Client: My target surface is a chemical patchwork: a strand rich in charged side chains runs beside helices that present mostly small, nonpolar ones. A binder has to satisfy the charges and still find enough greasy surface to hold. The target is UPF0125 protein SALB1_3432 from unclassified Salinisphaera, possibly only one domain of it, and my starting binder is a nanobody.
Target sequence: MKQVDVVFALPGRCWRESVRIQAHATAAQVANASGLDAVCRAETGQAPSAYGVYGRKIGGEQVIADGQRLELYRPLTADPRERRRRRAGTDGAAPTA
Starting nanobody: QVQLQESGGGLVQAGGSLRLSCAASGTRVRVAPMGWYRQAPGKERELVAGILRSGSTAYADSVKSRFTISRDNAKNTVYLQMNSLKPEDTAVYYCAATPDGDVFTEYWGQGTQVTVSS

Consultant: Structures and binding changes alike are a computational model's predictions here, not observations. Residues are numbered sequentially along each chain. In the modelled starting complex, the binder's Leu47, Leu52 and Ala58 cover target residues such as Ala38, Val39 and Ala42. Binder Ser54 hydrogen-bonds to target Glu17, and binder Lys64 forms a salt bridge with target Glu43. Binder Phe104 lies against target Ile21, Gln29, Asn32 and Ala33.

Client: The first candidate joins two neighbouring CDR2 mutations, Leu52→Tyr + Arg53→Lys. Is that a neutral change as far as binding goes?

Consultant: No, it is predicted to be detrimental, so the starting design stays the reference. There, Leu52 packs against target Glu17, Gly35 and Val39, while Arg53 only grazes Glu17, Ser18 and Arg20. The model cannot place the variant reliably. The bulkier, more polar tyrosine may suit the leucine's site poorly, but the pair doesn't show which mutation does the harm.

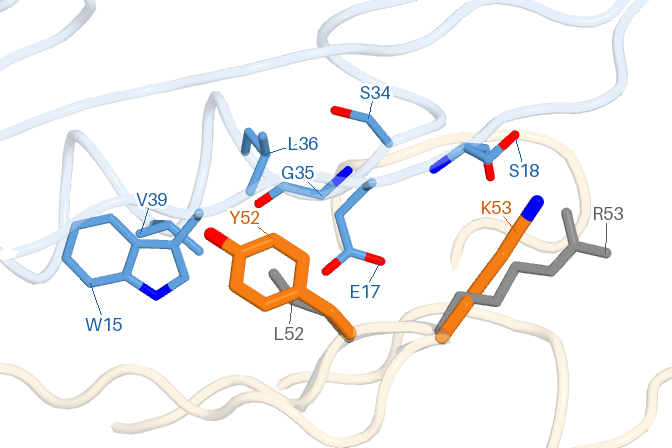
Leu52→Tyr + Arg53→Lys laid onto the earlier pose, old side chains gray, new ones orange and target residues blue, including Glu17, Gly35 and Val39. Throughout, dashed lines are the polar contacts of just the one model drawn; some don't hold up in repeat predictions, and the text doesn't count them.

Client: Next is Phe104→Gln, in CDR3. Would you classify it as affinity-enhancing, affinity-reducing or neutral?

Consultant: Affinity-enhancing, by prediction, and it becomes the reference. Phe104 gives up its packing on target Ile21, Gln29, Asn32 and Ala33, and Gln104 makes no lasting contact in return. Instead, the neighbouring binder residue Val103 now packs on target Ile21 and Ala25. Perhaps a smaller nonpolar side chain serves this partly polar surface better than a large aromatic one.

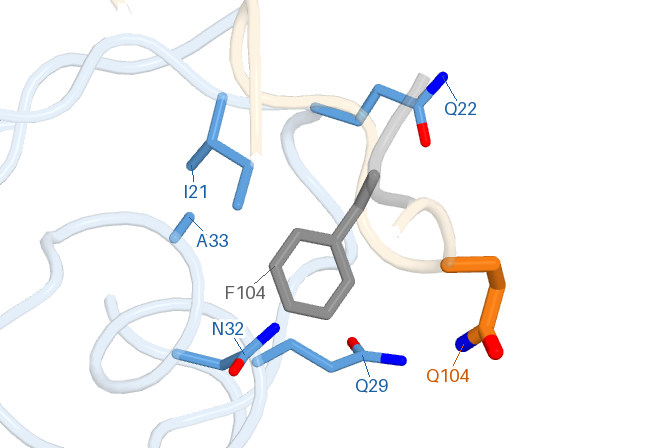
Phe104→Gln beside target Ile21, Gln29, Asn32 and Ala33.

Client: With Gln104 in place, consider Arg53→His + Ser54→Met. Should this candidate bind worse than the reference?

Consultant: Yes, far worse, the model predicts, and the reference stands. In it, the Arg53 side chain hydrogen-bonds to the backbone of target Ser18, and Ser54 bonds to target Glu17 through both its backbone and its side chain. No dependable pose emerges for the variant. Methionine cannot replace the serine side chain's hydrogen bond, which probably hurts, though the two mutations' shares can't be separated.

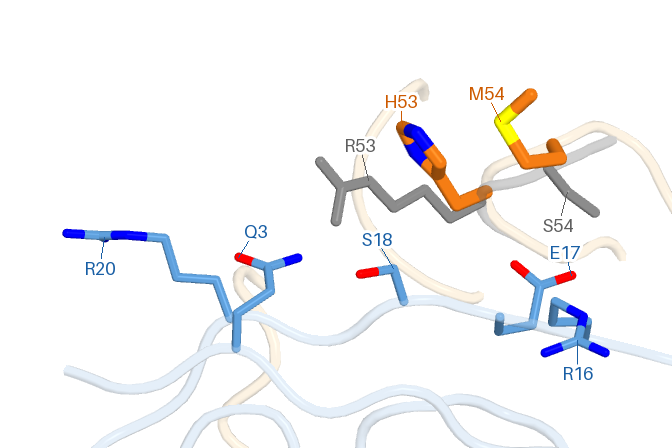
Arg53→His + Ser54→Met laid onto the earlier pose, near target Glu17 and Ser18.

Client: Now Arg53→Leu alone. My colleague thinks it binds more poorly than the reference. Is that true?

Consultant: Your colleague is right, according to the prediction: it is far worse, and the reference is unchanged. Arg53's hydrogen bond to the backbone of target Ser18 is at stake, and the variant's placement is too uncertain to read contacts from. Leucine has neither the positive charge nor the hydrogen-bonding ability of arginine, a likely reason for the loss.

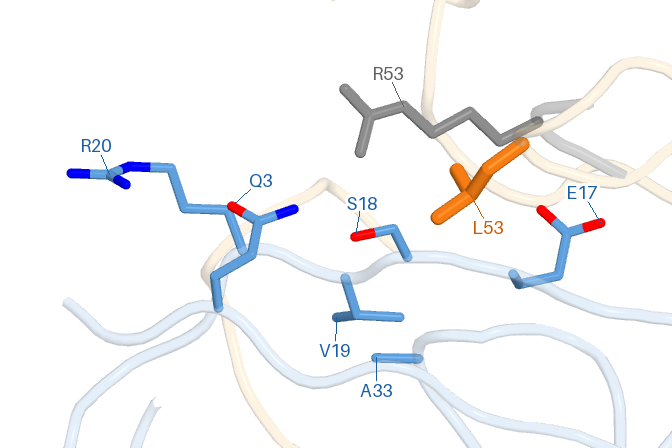
Arg53→Leu near target Glu17, Ser18 and Arg20.

Client: Tyrosine can at least hydrogen-bond. Does Arg53→Tyr favour or disfavour binding?

Consultant: It strongly disfavours predicted binding, so the reference is kept. The same arginine contact with target Ser18 is at risk, and again the model settles on no convincing pose. Since tyrosine retains some hydrogen-bonding ability, that alone doesn't seem to be enough; arginine's charge or its long, flexible shape may matter too.

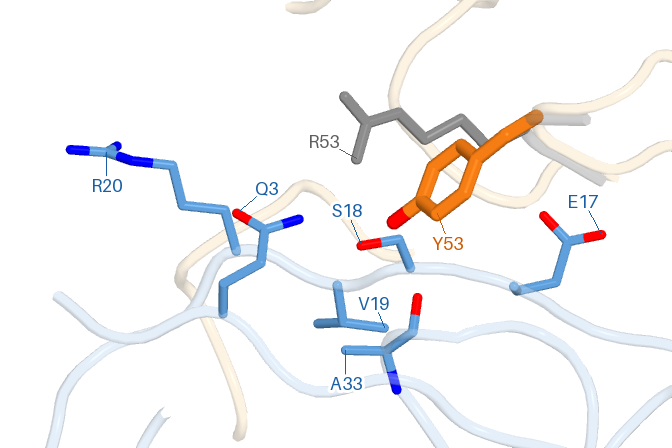
Arg53→Tyr laid onto the earlier pose, near target Glu17, Ser18 and Arg20.

Client: Moving to CDR3, is Gly101→Tyr better, worse or the same as the reference?

Consultant: About the same, by prediction, so it isn't carried forward. Gly101 lightly brushes target Arg20, Ile21 and Gln22. Tyr101 packs on target Met1 instead, while binder Val103 loses its contact with target Ala25. One contact gained and one lost may roughly cancel out.

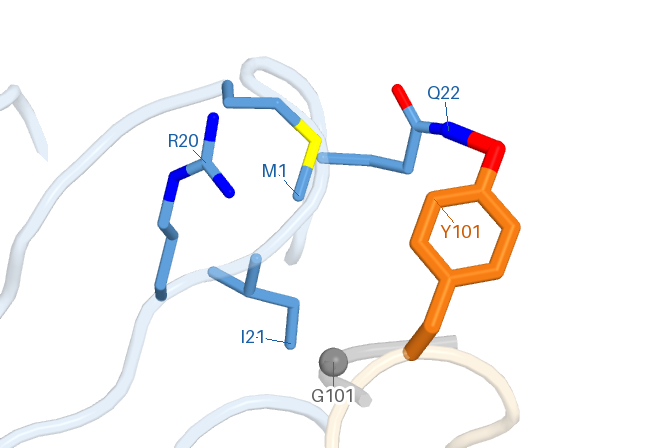
Gly101→Tyr near target Met1, Arg20, Ile21 and Gln22.

Client: The next candidate spans two loops: Ala58→Gly + Asp100→Arg. Is it neutral for binding?

Consultant: No, it is predicted to be highly beneficial, and both mutations enter the reference. The contacts don't explain why. Gly58 touches target Val39 and Glu43 only lightly, where Ala58 packed on them; Arg100 has no steady partner; and binder Val103 loses target Ile21 and Ala25. Removing a negative charge near target Arg20 might seem unhelpful on paper, and nothing here says which mutation brings the gain.

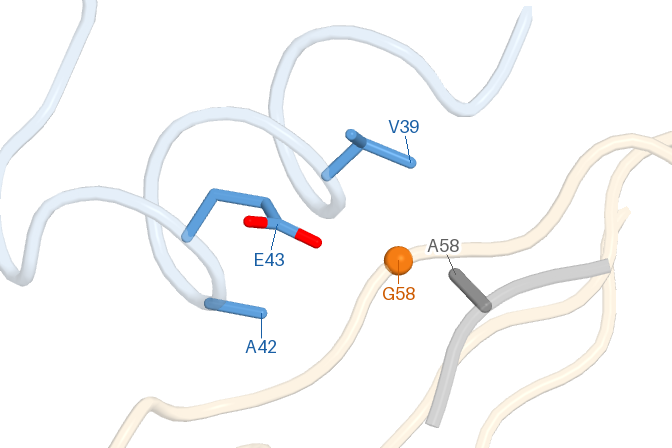
Ala58→Gly near target Val39, Ala42 and Glu43.

Client: With Gln104, Gly58 and Arg100 aboard, how would you classify Leu52→Ser?

Consultant: Affinity-reducing, the model predicts, so Leu52 remains in the reference. Leu52 packs on target Glu17, Gly35, Leu36 and Val39. Ser52 gains a hydrogen bond to Glu17 but keeps only Glu17 and Gly35 as neighbours, and the whole pose shifts. The small, polar serine probably covers too little nonpolar surface for its new bond to compensate.

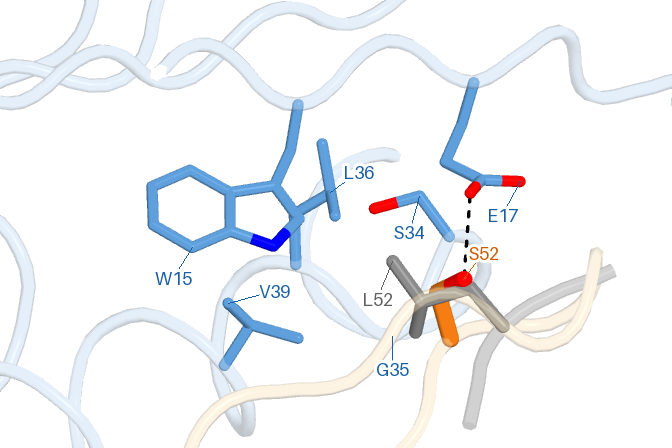
Leu52→Ser near target Glu17, Gly35, Leu36 and Val39.

Client: And Val103→Asp? Should it bind worse than the reference?

Consultant: No, about the same, by prediction, and the reference keeps Val103. In this reference, Val103 packs only on target Gln29. Asp103 holds no steady contact, while binder Pro33 picks up target Ser34. With so little resting on the valine here, there is perhaps not much to lose.

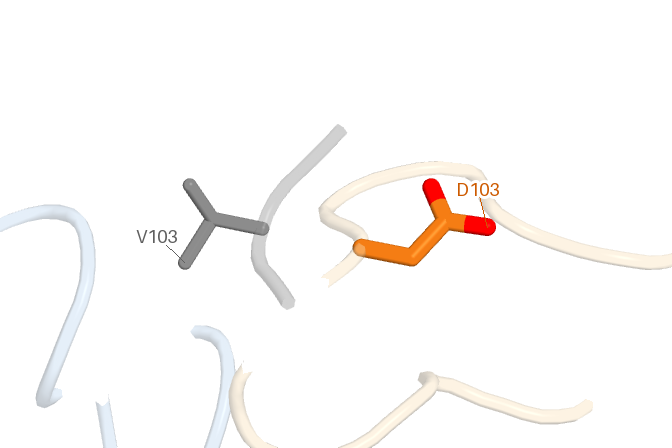
Val103→Asp with the old binder laid onto the new pose; no target residue is close enough to be drawn.

Client: In CDR1 there is Val31→Leu. My colleague expects poorer binding than the reference. Is that so?

Consultant: No, it is predicted to bind more strongly, and it joins the reference. Neither Val31 nor Leu31 makes a steady contact with the target, so the contacts give no reason for the gain.

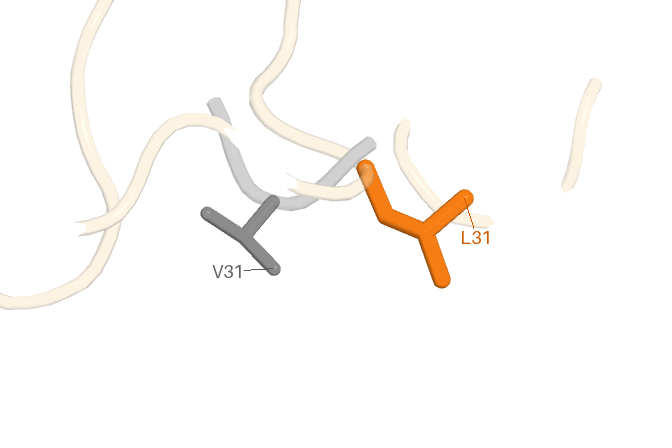
Val31→Leu; no target residue is close enough to be drawn.

Client: With Leu31 added, does Val103→Asp, tried again, favour or disfavour binding?

Consultant: This time it strongly disfavours predicted binding, and the reference keeps Val103. The valine now packs on target Ile21, Ala25 and Gln29, not on Gln29 alone, and the variant has no pose worth trusting. A charged aspartate is a poor substitute for nonpolar packing, which may count for more now that the valine has more neighbours.

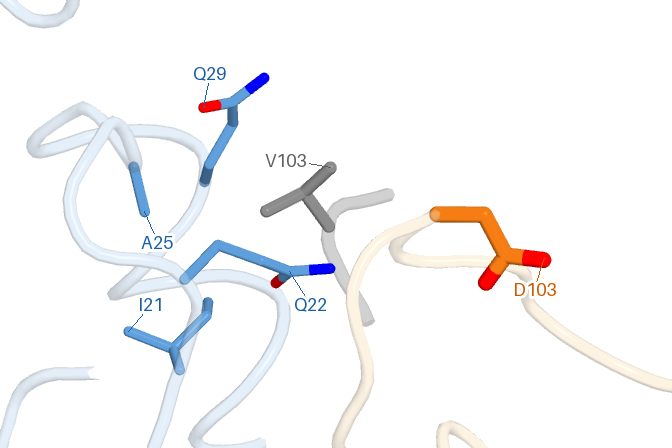
Val103→Asp laid onto the earlier pose, near target Ile21, Ala25 and Gln29.

Client: Is Arg53→Leu + Arg100→Leu better, worse or the same?

Consultant: Far worse, by prediction, so both arginines stay. Arg53 now only skims target Glu17 and Ser18, Arg100 has no steady contact, and the variant's pose is unreliable. Arg53→Leu alone was also predicted to be far worse in an earlier reference, so it may account for much of this; the effect of Arg100→Leu remains unknown.

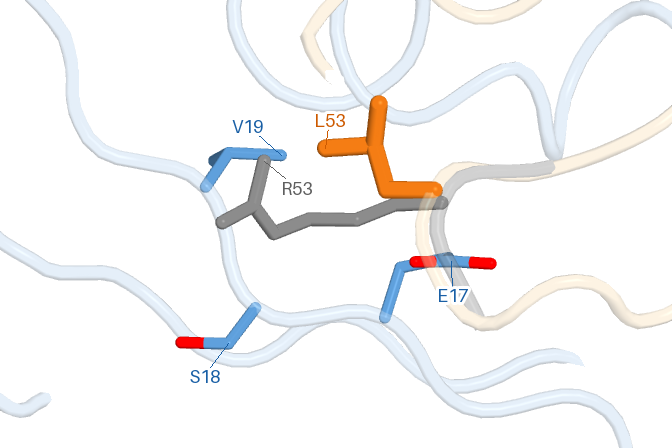
Arg53→Leu near target Glu17, Ser18 and Val19.

Client: Back in CDR2, is Ser56→Trp neutral?

Consultant: No, it is predicted to be severely detrimental, and the reference holds. Ser56 makes only slight contact with target Trp15 and Glu17, and the model finds no reliable position for the variant. A large aromatic ring may simply be too big for a spot that a small serine occupies.

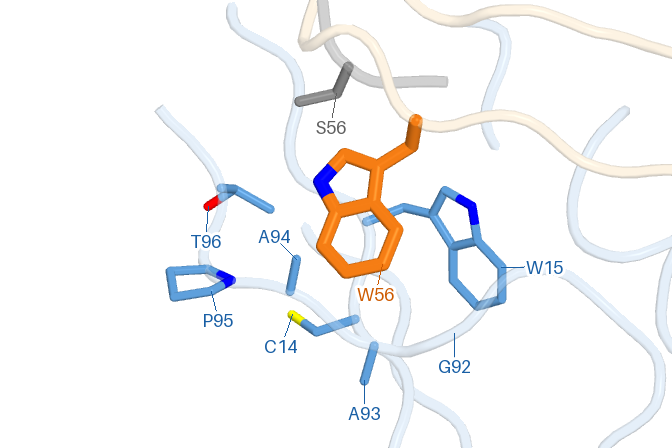
Ser56→Trp near target Trp15 and the stretch from Gly92 to Thr96.

Client: And Pro33→Ala, in CDR1: enhancing, reducing or neutral?

Consultant: Strongly affinity-reducing, according to the model, so Pro33 stays. It packs on target Ser34 and Gly35, and the variant yields no firm pose. Alanine's smaller side chain probably fills that contact less well.

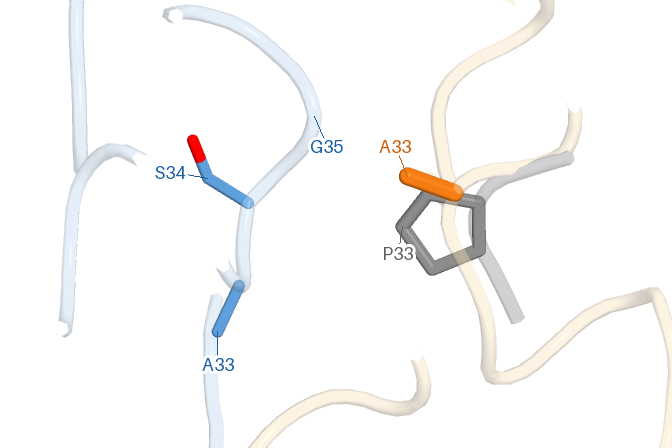
Pro33→Ala laid onto the earlier pose, near target Ala33, Ser34 and Gly35.

Client: Should Ser56→Pro bind worse than the reference?

Consultant: Yes, far worse, by prediction, and Ser56 is retained. Here the contacts offer no explanation. Pro56 still brushes target Trp15 and Glu17, binder Leu52 gains packing on Trp15, and the backbone of binder Thr57 gains a hydrogen bond to target Arg13.

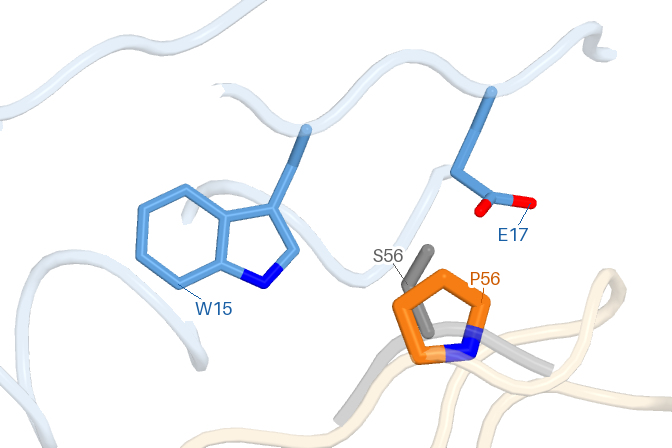
Ser56→Pro near target Trp15 and Glu17.

Client: My colleague suspects that Pro33→Gly binds more poorly than the reference. Is that right?

Consultant: Yes, far more poorly, the model predicts, and the reference is unchanged. Proline's packing on target Ser34 and Gly35 is again in question, with no secure pose for the variant. Glycine has no side chain to pack with, which fits the alanine result.

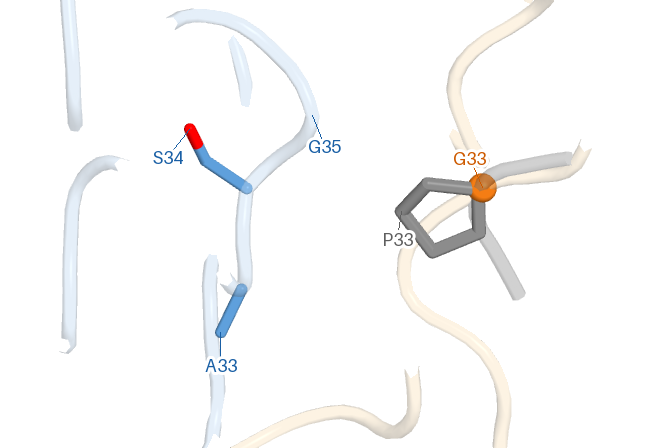
Pro33→Gly laid onto the earlier pose, near target Ala33, Ser34 and Gly35.

Client: Which design finishes as the best?

Consultant: The one carrying Val31→Leu, Ala58→Gly, Asp100→Arg and Phe104→Gln. It is predicted to bind far better than the start, through an interface modelled with moderate confidence.
Final nanobody: QVQLQESGGGLVQAGGSLRLSCAASGTRVRLAPMGWYRQAPGKERELVAGILRSGSTGYADSVKSRFTISRDNAKNTVYLQMNSLKPEDTAVYYCAATPRGDVQTEYWGQGTQVTVSS

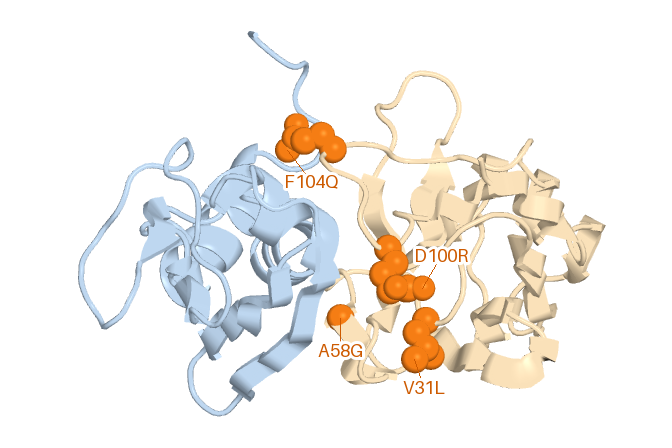
The whole final complex, target pale blue and binder pale orange, with the side chains that differ from the start as orange spheres.

Client: So what does this target want from a binder?

Consultant: The predictions favour nonpolar side chains of the right size against the small helical residues. Keep proline at 33, since both smaller replacements fare far worse, and leucine at 52, where serine is worse and tyrosine fails in a pair. Leu47, untested, packs on target Ala38 and Ala42.

Beside the charged strand, keep arginine at 53: leucine and tyrosine each fail badly alone. Ser54 is best kept for its bonds to target Glu17, though it was changed only alongside Arg53. Keep Ser56 as well, since neither tryptophan nor proline is tolerated, even though its own contacts are slight. The backbones of Thr57 and Tyr59 bond to target Trp15 and Glu43, and Lys64 pairs with Glu43; none of these three was tested.

In CDR3, glutamine is preferred to phenylalanine at 104, and valine is the safer choice at 103, where aspartate is neutral in one reference and very harmful in the next. Leucine at 31 helps for no visible reason, and Gly58 and Arg100 should be kept together until each is tested alone. Above all, avoid trimming the nonpolar contacts at 33 and 52, replacing Arg53, or putting bulk at 56.